# Fitting a minibinder to the helix and strand surface of Pyrfu_0569

How can a helical protein grip a surface that mixes small nonpolar groups, backbone and charged side chains? Nonpolar groups favor burial, while polar groups that give up water need new partners. This is the problem posed by the UPF0235 protein Pyrfu_0569 from Pyrolobus fumarii, where the site spans helices, strands and a loop.

Target sequence: MSMEEKIRSILEKHVYDGPGYVDIIVYVKPEQRESKLVLEGDDLVFHTVEPDVAGRPNADLVRYLAQLLNIPTSRVEVVYGTRDTTKRVRIYEVDRDTVIEALVKVLASSEESS

Starting 92-residue binder: MKEKLEAIFDKYYEKAKDLIEEAKEEGYIDIEKLDGLFESAEATAVLFKEEVEDPEEVKETLDSLEERAKKYDNEIGKVLSTIVRLFKKALQ

Folding the sequences together gives this model.
């Protein structure tokens, strides 16, 4: 199984369609050396340089995903996850395949670097 | 900036309205959804601050939005007032 096939298999458990949006389930780790998306086992994890302070990790996640997909930040929002570090992020006006391909690309790059 | 801030307020008005209407139907407020709404507003406030060159330029608008929120004689107004205060705090 190729690295991309493995990544796609994992993403099936983390990416969901809705009417007019796509949701991503992601675990957020603050106070990291760099802001990036990685796989840790079967978990999709966003490392952020931001401290765990009022909205800063979530703002970084929103910015990161908006840049990854080349869309305005207004189309990306965190909709759940206030009491744990696992977030549900909703992205409007984008299709699932576009999101999956962007995630596969960035996750494959992260795996090679680590 | 004034127009973008007013659009953000309108977005959170609709979210607060939906949450409160759901709470009335269920007979209780979903605390996780309420906390999620405030966490979303906190992230939005951080992103908005990064775009503002002079916080004084938006102060009058934030005061106006807070007064609009207070005119709602209900739980929606309380949620909106909290959100405006989060934006004011972020811009300090």
């Amino acid at each position: 199984m190729s690295m991309e096939e493995k990544i796609r298999s994992i993403l099936e458990k983390h990416v969901y369609d809705g009417p007019g949006y796509v949701d991503i389930i992601v675990y957020v780790k603050p106070e990291q050396r760099e802001s990036k998306l990685v796989l840790e086992g079967d978990d999709l994890v966003f490392h952020t340089v931001e401290p765990d302070v009022a909205g800063r990790p979530n703002a970084d996640l929103v910015r990161y995903l908006a840049q990854l997909l080349n869309i305005p930040t207004s189309r990306v929002e965190v909709v759940y996850g206030t009491r744990d570090t696992t977030k549900r992020v909703r992205i409007y006006e984008v299709d699932r395949d576009t999101v999956i391909e962007a995630l596969v690309k960035v996750l494959a790059s992260s795996e090679e670097s680590s | 900036m004034k127009e973008k801030l007013e659009a953000i307020f309108d977005k959170y008005y609709e979210k607060a309205k939906d949450l409160i209407e759901e709470a009335k139907e269920e007979g209780y407020i979903d605390i996780e959804k309420l906390d999620g709404l405030f966490e979303s507003a906190e992230a939005t406030a951080v992103l908005f601050k990064e775009e503002v060159e002079d916080p004084e330029e938006v102060k009058e608008t934030l005061d106006s939005l807070e007064e609009r929120a207070k005119k709602y004689d209900n739980e929606i107004g309380k949620v909106l007032s909290t959100i405006v205060r989060l934006f004011k705090k972020a811009l300090q």

Every complex here is a predicted structure, and every effect on binding is computed from such structures, not measured.

At the start, the binder's second helix lays Ala43, Val46 and Leu47 against the target's Gly55, Asn58, Ala59 and Val62, and sets Lys33 on target Tyr80. Salt bridges join binder Lys11 and Lys15 to target Glu77, binder Glu39 to target Lys87, and binder Glu50 to target Arg63. Each trial alters the reference, meaning the best design so far.

## The helix contact and its surroundings

How does L47V affect recognition of the target? Predicted recognition suffers. In the binder's second helix, Leu47 rests on target Ala59 and Val62. Valine keeps both and adds Thr73, but binder Ala43 loses its contact with Ala59. The shorter, beta-branched side chain may seat the helix less well.

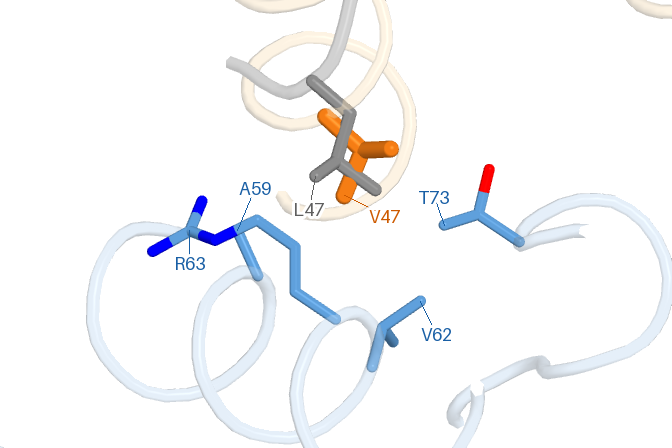
L47V beside target Ala59, Val62, Arg63 and Thr73, with the old side chain gray, the new one orange and target residues blue. Here and below, any dashes link polar atoms that lie close in one sampled model; the text follows the consensus of the predictions, so the two can differ.

Is V46T harmful or helpful to the complex? Very harmful, by prediction. Binder Val46 lies against target Gly55 and Ala59, and with threonine the binder has no reliable placement. The two side chains are nearly the same shape, so the likely cost is a hydroxyl replacing a methyl against a patch with no polar side chain to meet it.

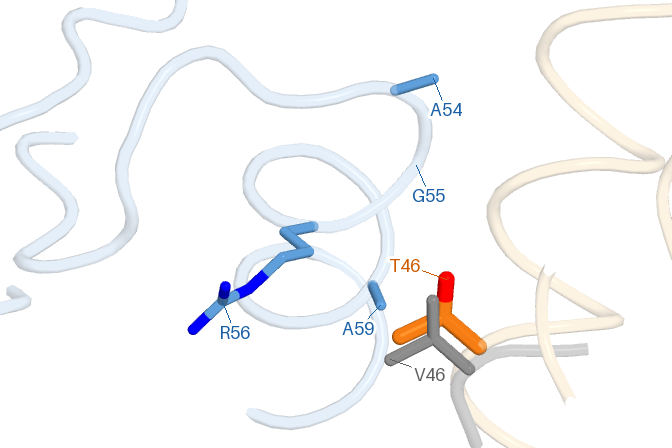
V46T with target Ala54, Gly55, Arg56 and Ala59.

Could you tell me whether K11E improves affinity? No, predicted affinity drops. Lys11, on the binder's first helix, forms a salt bridge with target Glu77, whereas glutamate makes no lasting contact. Reversing the charge removes an attraction and probably adds repulsion.

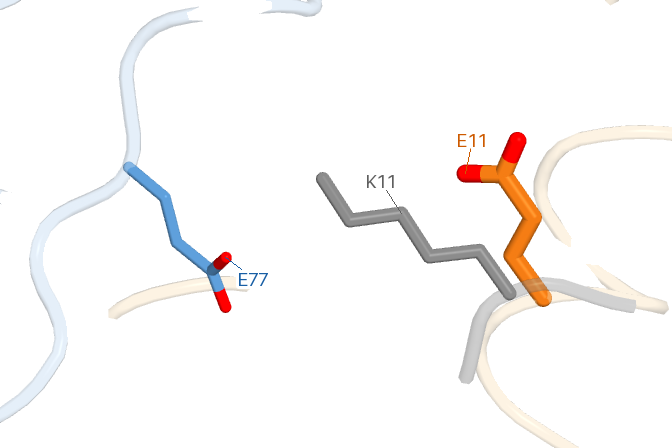
K11E with target Glu77.

With L47M, would the binder hold the target more firmly? No, less firmly in the prediction. Leucine's packing on target Ala59 and Val62 gives way to a complex too uncertain to interpret. Methionine is also nonpolar, but longer and more flexible. Together with valine, it suggests that leucine's particular shape matters here.

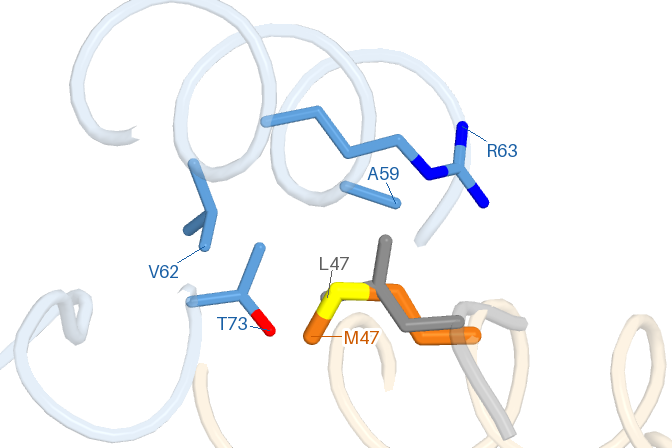
L47M with target Ala59, Val62, Arg63 and Thr73.

Do D10E, E42Q, V52G and K78F together hurt or help binding? They hurt predicted binding. Binder positions 10 (first helix), 52 (a loop) and 78 (fourth helix) make no consistent target contact before or after. Glu42, in the second helix, only grazes target Ala54 and Gly55, while glutamine settles against Ala54. These contacts do not explain the decline, and no single substitution can be blamed.

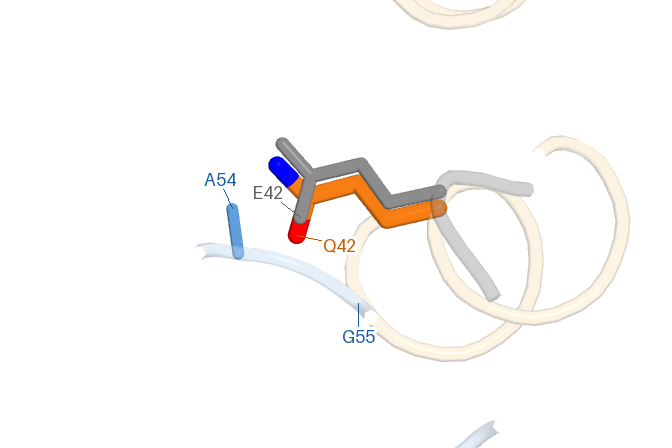
E42Q with target Ala54 and Gly55.

What does V46N do to recognition? Predicted recognition suffers greatly. Valine's fit against target Gly55 and Ala59 is again replaced by an uncertain complex. Asparagine's amide needs hydrogen-bond partners, so, as with threonine, burying a polar group is the probable difficulty.

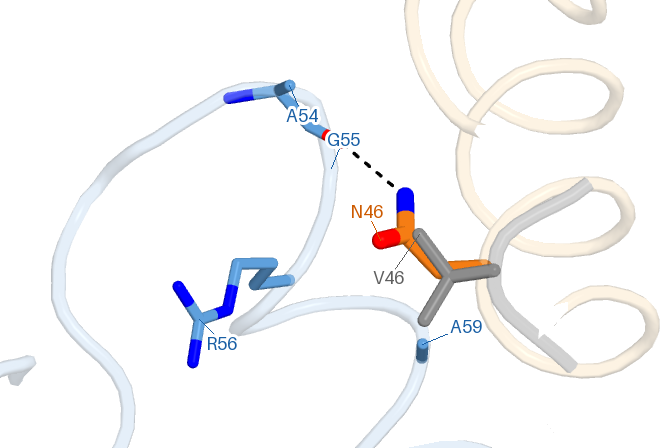
V46N with target Ala54, Gly55, Arg56 and Ala59.

## The target's strand and neighboring loop

Is E32G harmful or helpful? Helpful, by prediction, and it enters the reference. Glu32, early in the binder's second helix, merely brushes target Thr82. Gly32 makes a backbone-to-backbone hydrogen bond with target Gly81, and binder Asp30, in the adjoining loop, now lies against target Tyr80 and hydrogen-bonds to it. Removing the side chain apparently lets the two backbones approach each other.

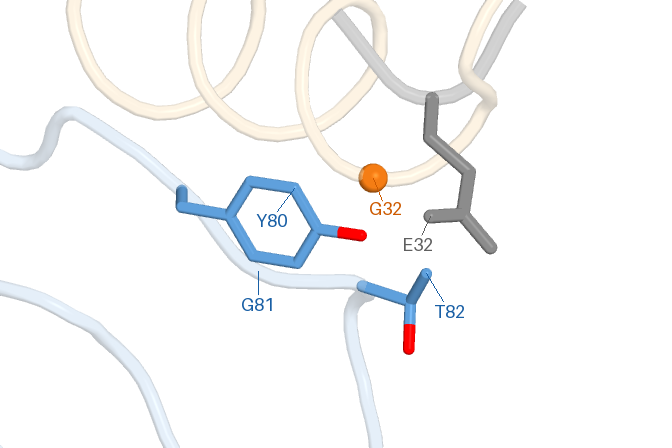
E32G with target Tyr80, Gly81 and Thr82.

Can you tell whether E42Y improves affinity? No, computed affinity drops. In the new reference, binder Glu42 rests on target Ala54. Tyrosine covers both Ala54 and Gly55, but binder Asp30 stops packing against Tyr80. The bulky ring may shift the helix, gaining a local contact at the expense of a distant one.

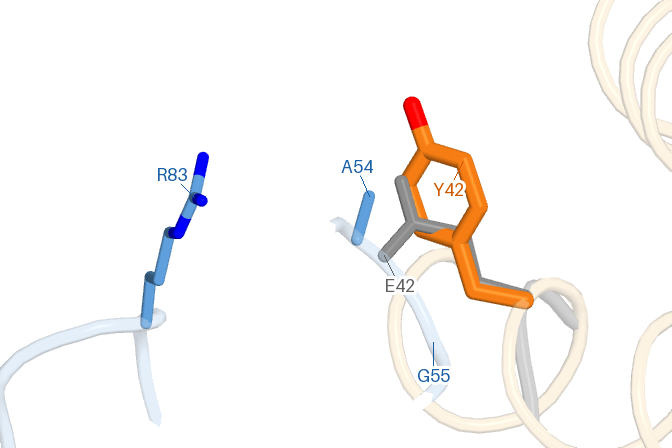
E42Y with target Ala54, Gly55 and Arg83.

Would S40M give the binder a firmer hold? Yes, a firmer one is predicted, and the substitution is kept. Midway along the second helix, binder Ser40 hardly reaches target Glu77 and Val78. Methionine packs against both and extends to Val62. Its long nonpolar side chain seems to fill the space between the target's helix and strand.

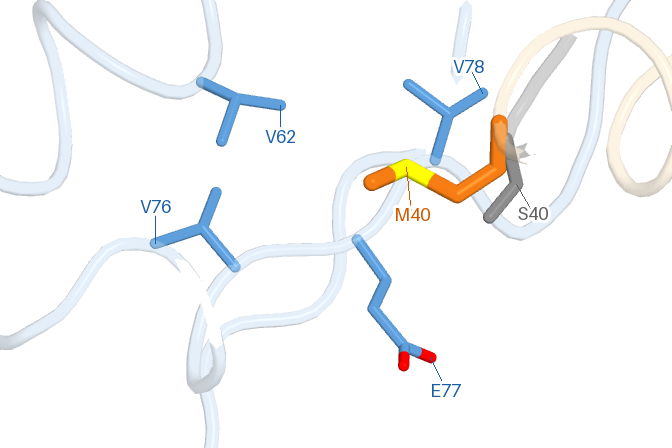
S40M with target Val62, Val76, Glu77 and Val78.

Say whether G36M hurts or helps binding. It badly hurts predicted binding. Binder Gly36, one helical turn from Gly32, hydrogen-bonds through its backbone to target Gly81. Methionine instead presses on Val79 and Tyr80, while Gly32 loses its bond to Gly81 and Asp30 loses its hold on Tyr80. The added side chain probably wedges helix and strand apart.

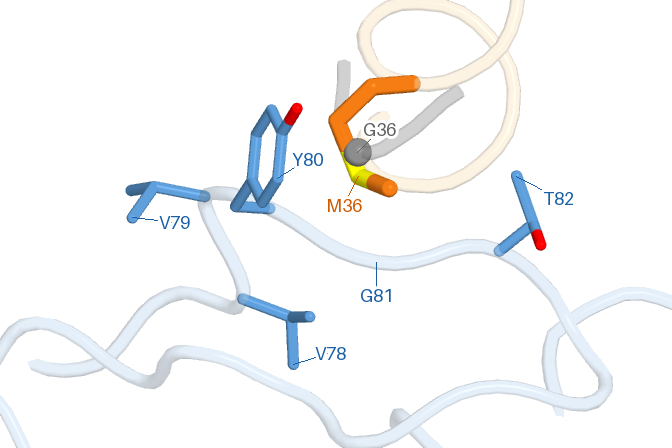
G36M with target Val78, Val79, Tyr80, Gly81 and Thr82.

How do K33R, D35N, E42G and K49R, all in the second helix, affect recognition? Predicted recognition improves, and all four join the reference. Arg33 lies on target Tyr80 as lysine did. Asn35 rests on Gly81, where aspartate rested on Thr82. Gly42 gives up glutamate's contact with Ala54 and just skims Gly55, while position 49 still has no regular partner. Elsewhere, binder Glu39 now packs against target Lys87, and binder Lys11 loses its salt bridge with Glu77. The helix may have settled differently, but the credit belongs to the set.

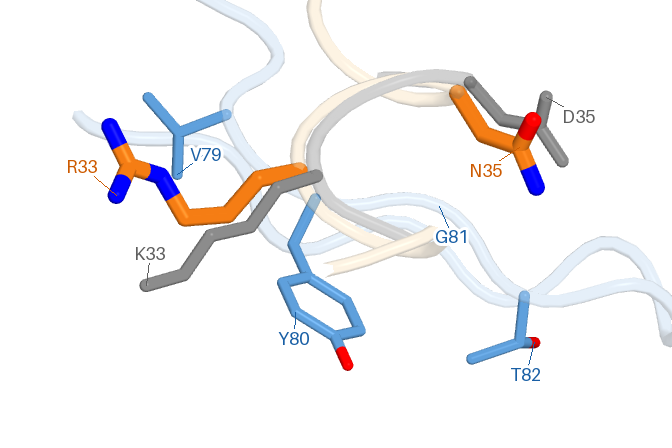
K33R and D35N with target Val79, Tyr80, Gly81 and Thr82.

Is E39D harmful or helpful to the complex? Helpful in the prediction, so it is carried forward. Binder Glu39 lies against target Lys87 and forms a salt bridge with it. Aspartate preserves both interactions and adds packing on Val78. Being one methylene shorter, it may deliver the same charge in a snugger fit.

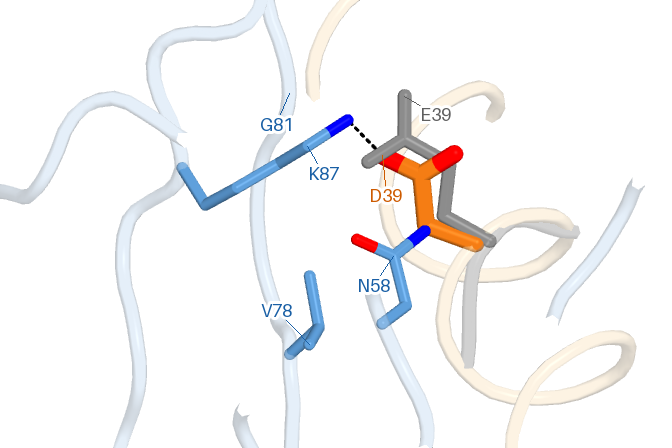
E39D with target Asn58, Val78, Gly81 and Lys87.

Could you say whether G36S improves affinity? No, predicted affinity drops sharply. In this reference, binder Gly36 lightly skims the target strand from Val78 to Gly81, and serine leaves the complex without a dependable arrangement. Since a small polar side chain and a large nonpolar one both fare so poorly, lack of room is the likeliest cause.

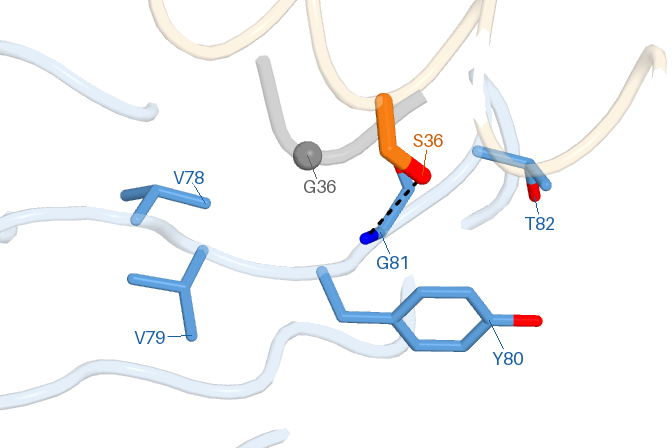
G36S with target Val78, Val79, Tyr80, Gly81 and Thr82.

## Across the face of the binder's second helix

With G32E, N35E, D39E and M40S, would the binder hold on more firmly? No, far less firmly by prediction. Glu32 lies on target Tyr80 but lacks glycine's backbone bond to Gly81, and position 35 moves from Gly81 to Thr82. Glu39 keeps the Lys87 salt bridge and gains a hydrogen bond to Asn58, but no longer packs on Val78 or Lys87. Ser40 loses Val62 and only brushes Glu77 and Val78. Binder Asp30 also lets go of Tyr80, though Leu47 regains target Val62. Three of these substitutions undo earlier individual gains, which fits the result, but their separate shares are unknown.

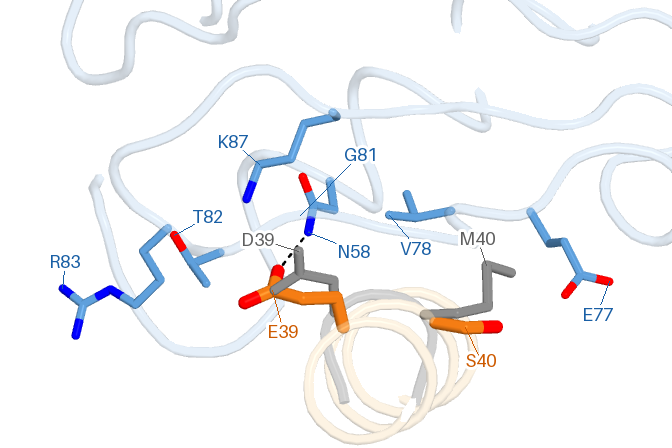
D39E and M40S with target Asn58, Glu77, Val78, Gly81, Thr82, Arg83 and Lys87.

Does V46L hurt or help binding? It greatly hurts computed binding. Binder Val46 now packs on target Gly55, Arg56 and Ala59, and leucine meets the same residues. Meanwhile, binder Asp39 trades its packing on Lys87 for Asn58. The contacts alone hardly explain so large a loss, though the extra bulk may displace the helix. Given the threonine and asparagine results, this position seems sensitive to both size and polarity.

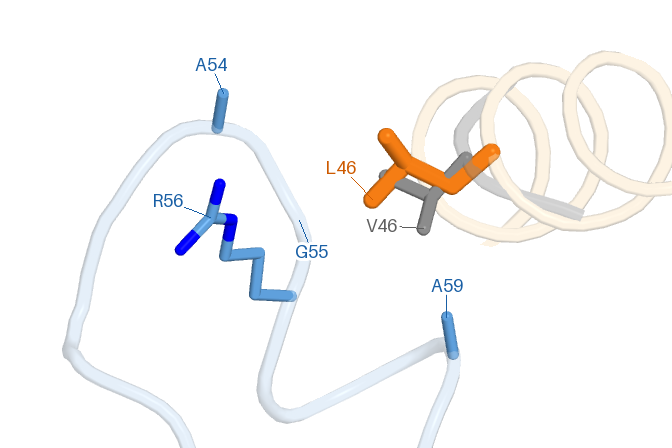
V46L with target Ala54, Gly55, Arg56 and Ala59.

What is the effect of M40G on recognition? Predicted recognition suffers. Methionine's packing on target Val62, Glu77 and Val78 shrinks to a faint touch on Val78. Binder Lys11 recovers its salt bridge with Glu77, and Leu47 picks up target Val62 and Thr73, but these do not compensate. Like serine, glycine presumably leaves the space unfilled.

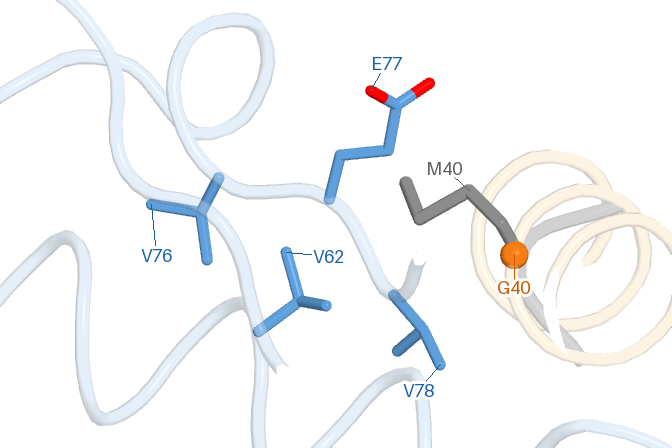
M40G with target Val62, Val76, Glu77 and Val78.

Is R33K harmful or helpful? Neither; it is predicted to be roughly neutral, and the reference keeps arginine. Both long, positively charged side chains lie against target Tyr80. This suggests that K33R contributed little to the improvement from the group in which it arrived.

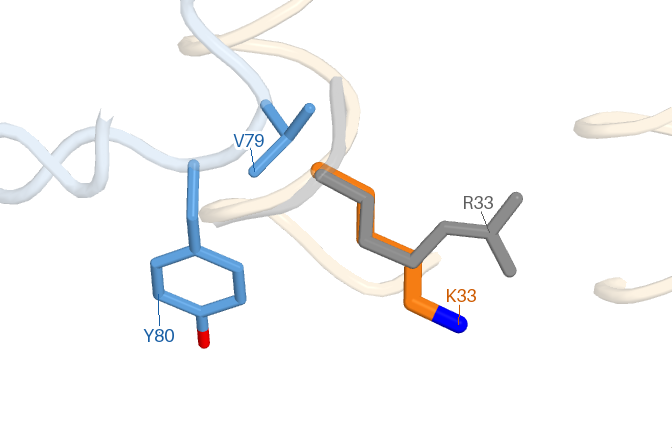
R33K with target Val79 and Tyr80.

## The complete interface

The best design overall carries E32G, K33R, D35N, E39D, S40M, E42G and K49R. It is predicted to bind far better than the starting binder, with a confidently modelled interface.

Final sequence: MKEKLEAIFDKYYEKAKDLIEEAKEEGYIDIGRLNGLFDMAGATAVLFREEVEDPEEVKETLDSLEERAKKYDNEIGKVLSTIVRLFKKALQ

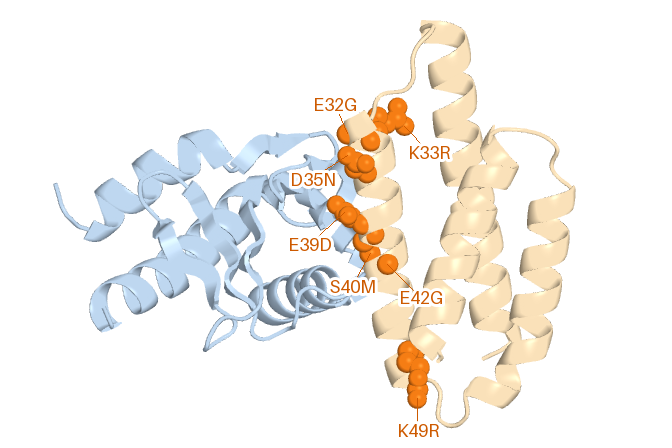
The whole final complex, with the target pale blue, the binder pale orange and side chains that differ from the start as orange spheres.

The predictions favor a binder helix that lies close along the target's strand. That means glycine at binder position 32, whose backbone bonds to target Gly81, and glycine at 36, where there appears to be no room for a side chain. Nearby, binder Asp30 engages target Tyr80, Asn35 rests on Gly81, and either arginine or lysine serves at 33.

Against the target's helix, they favor nonpolar side chains of particular sizes. Binder Met40 spans target Val62 and Val78, Val46 fits against Gly55, Arg56 and Ala59, and Leu47 covers Ala59. Binder Ala43 also packs here, on Asn58 and Ala59, but is never varied.

Complementary charges complete the modelled interface, with aspartate preferred to glutamate at binder position 39, opposite target Lys87. Binder Lys15 pairs with target Glu77 and binder Glu50 with target Arg63, though neither is tested by substitution.

The predictions argue against adding a side chain at binder position 36, a polar or larger one at 46, valine or methionine at 47, a very small residue at 40, tyrosine at 42, and a negative charge at 11, near target Glu77.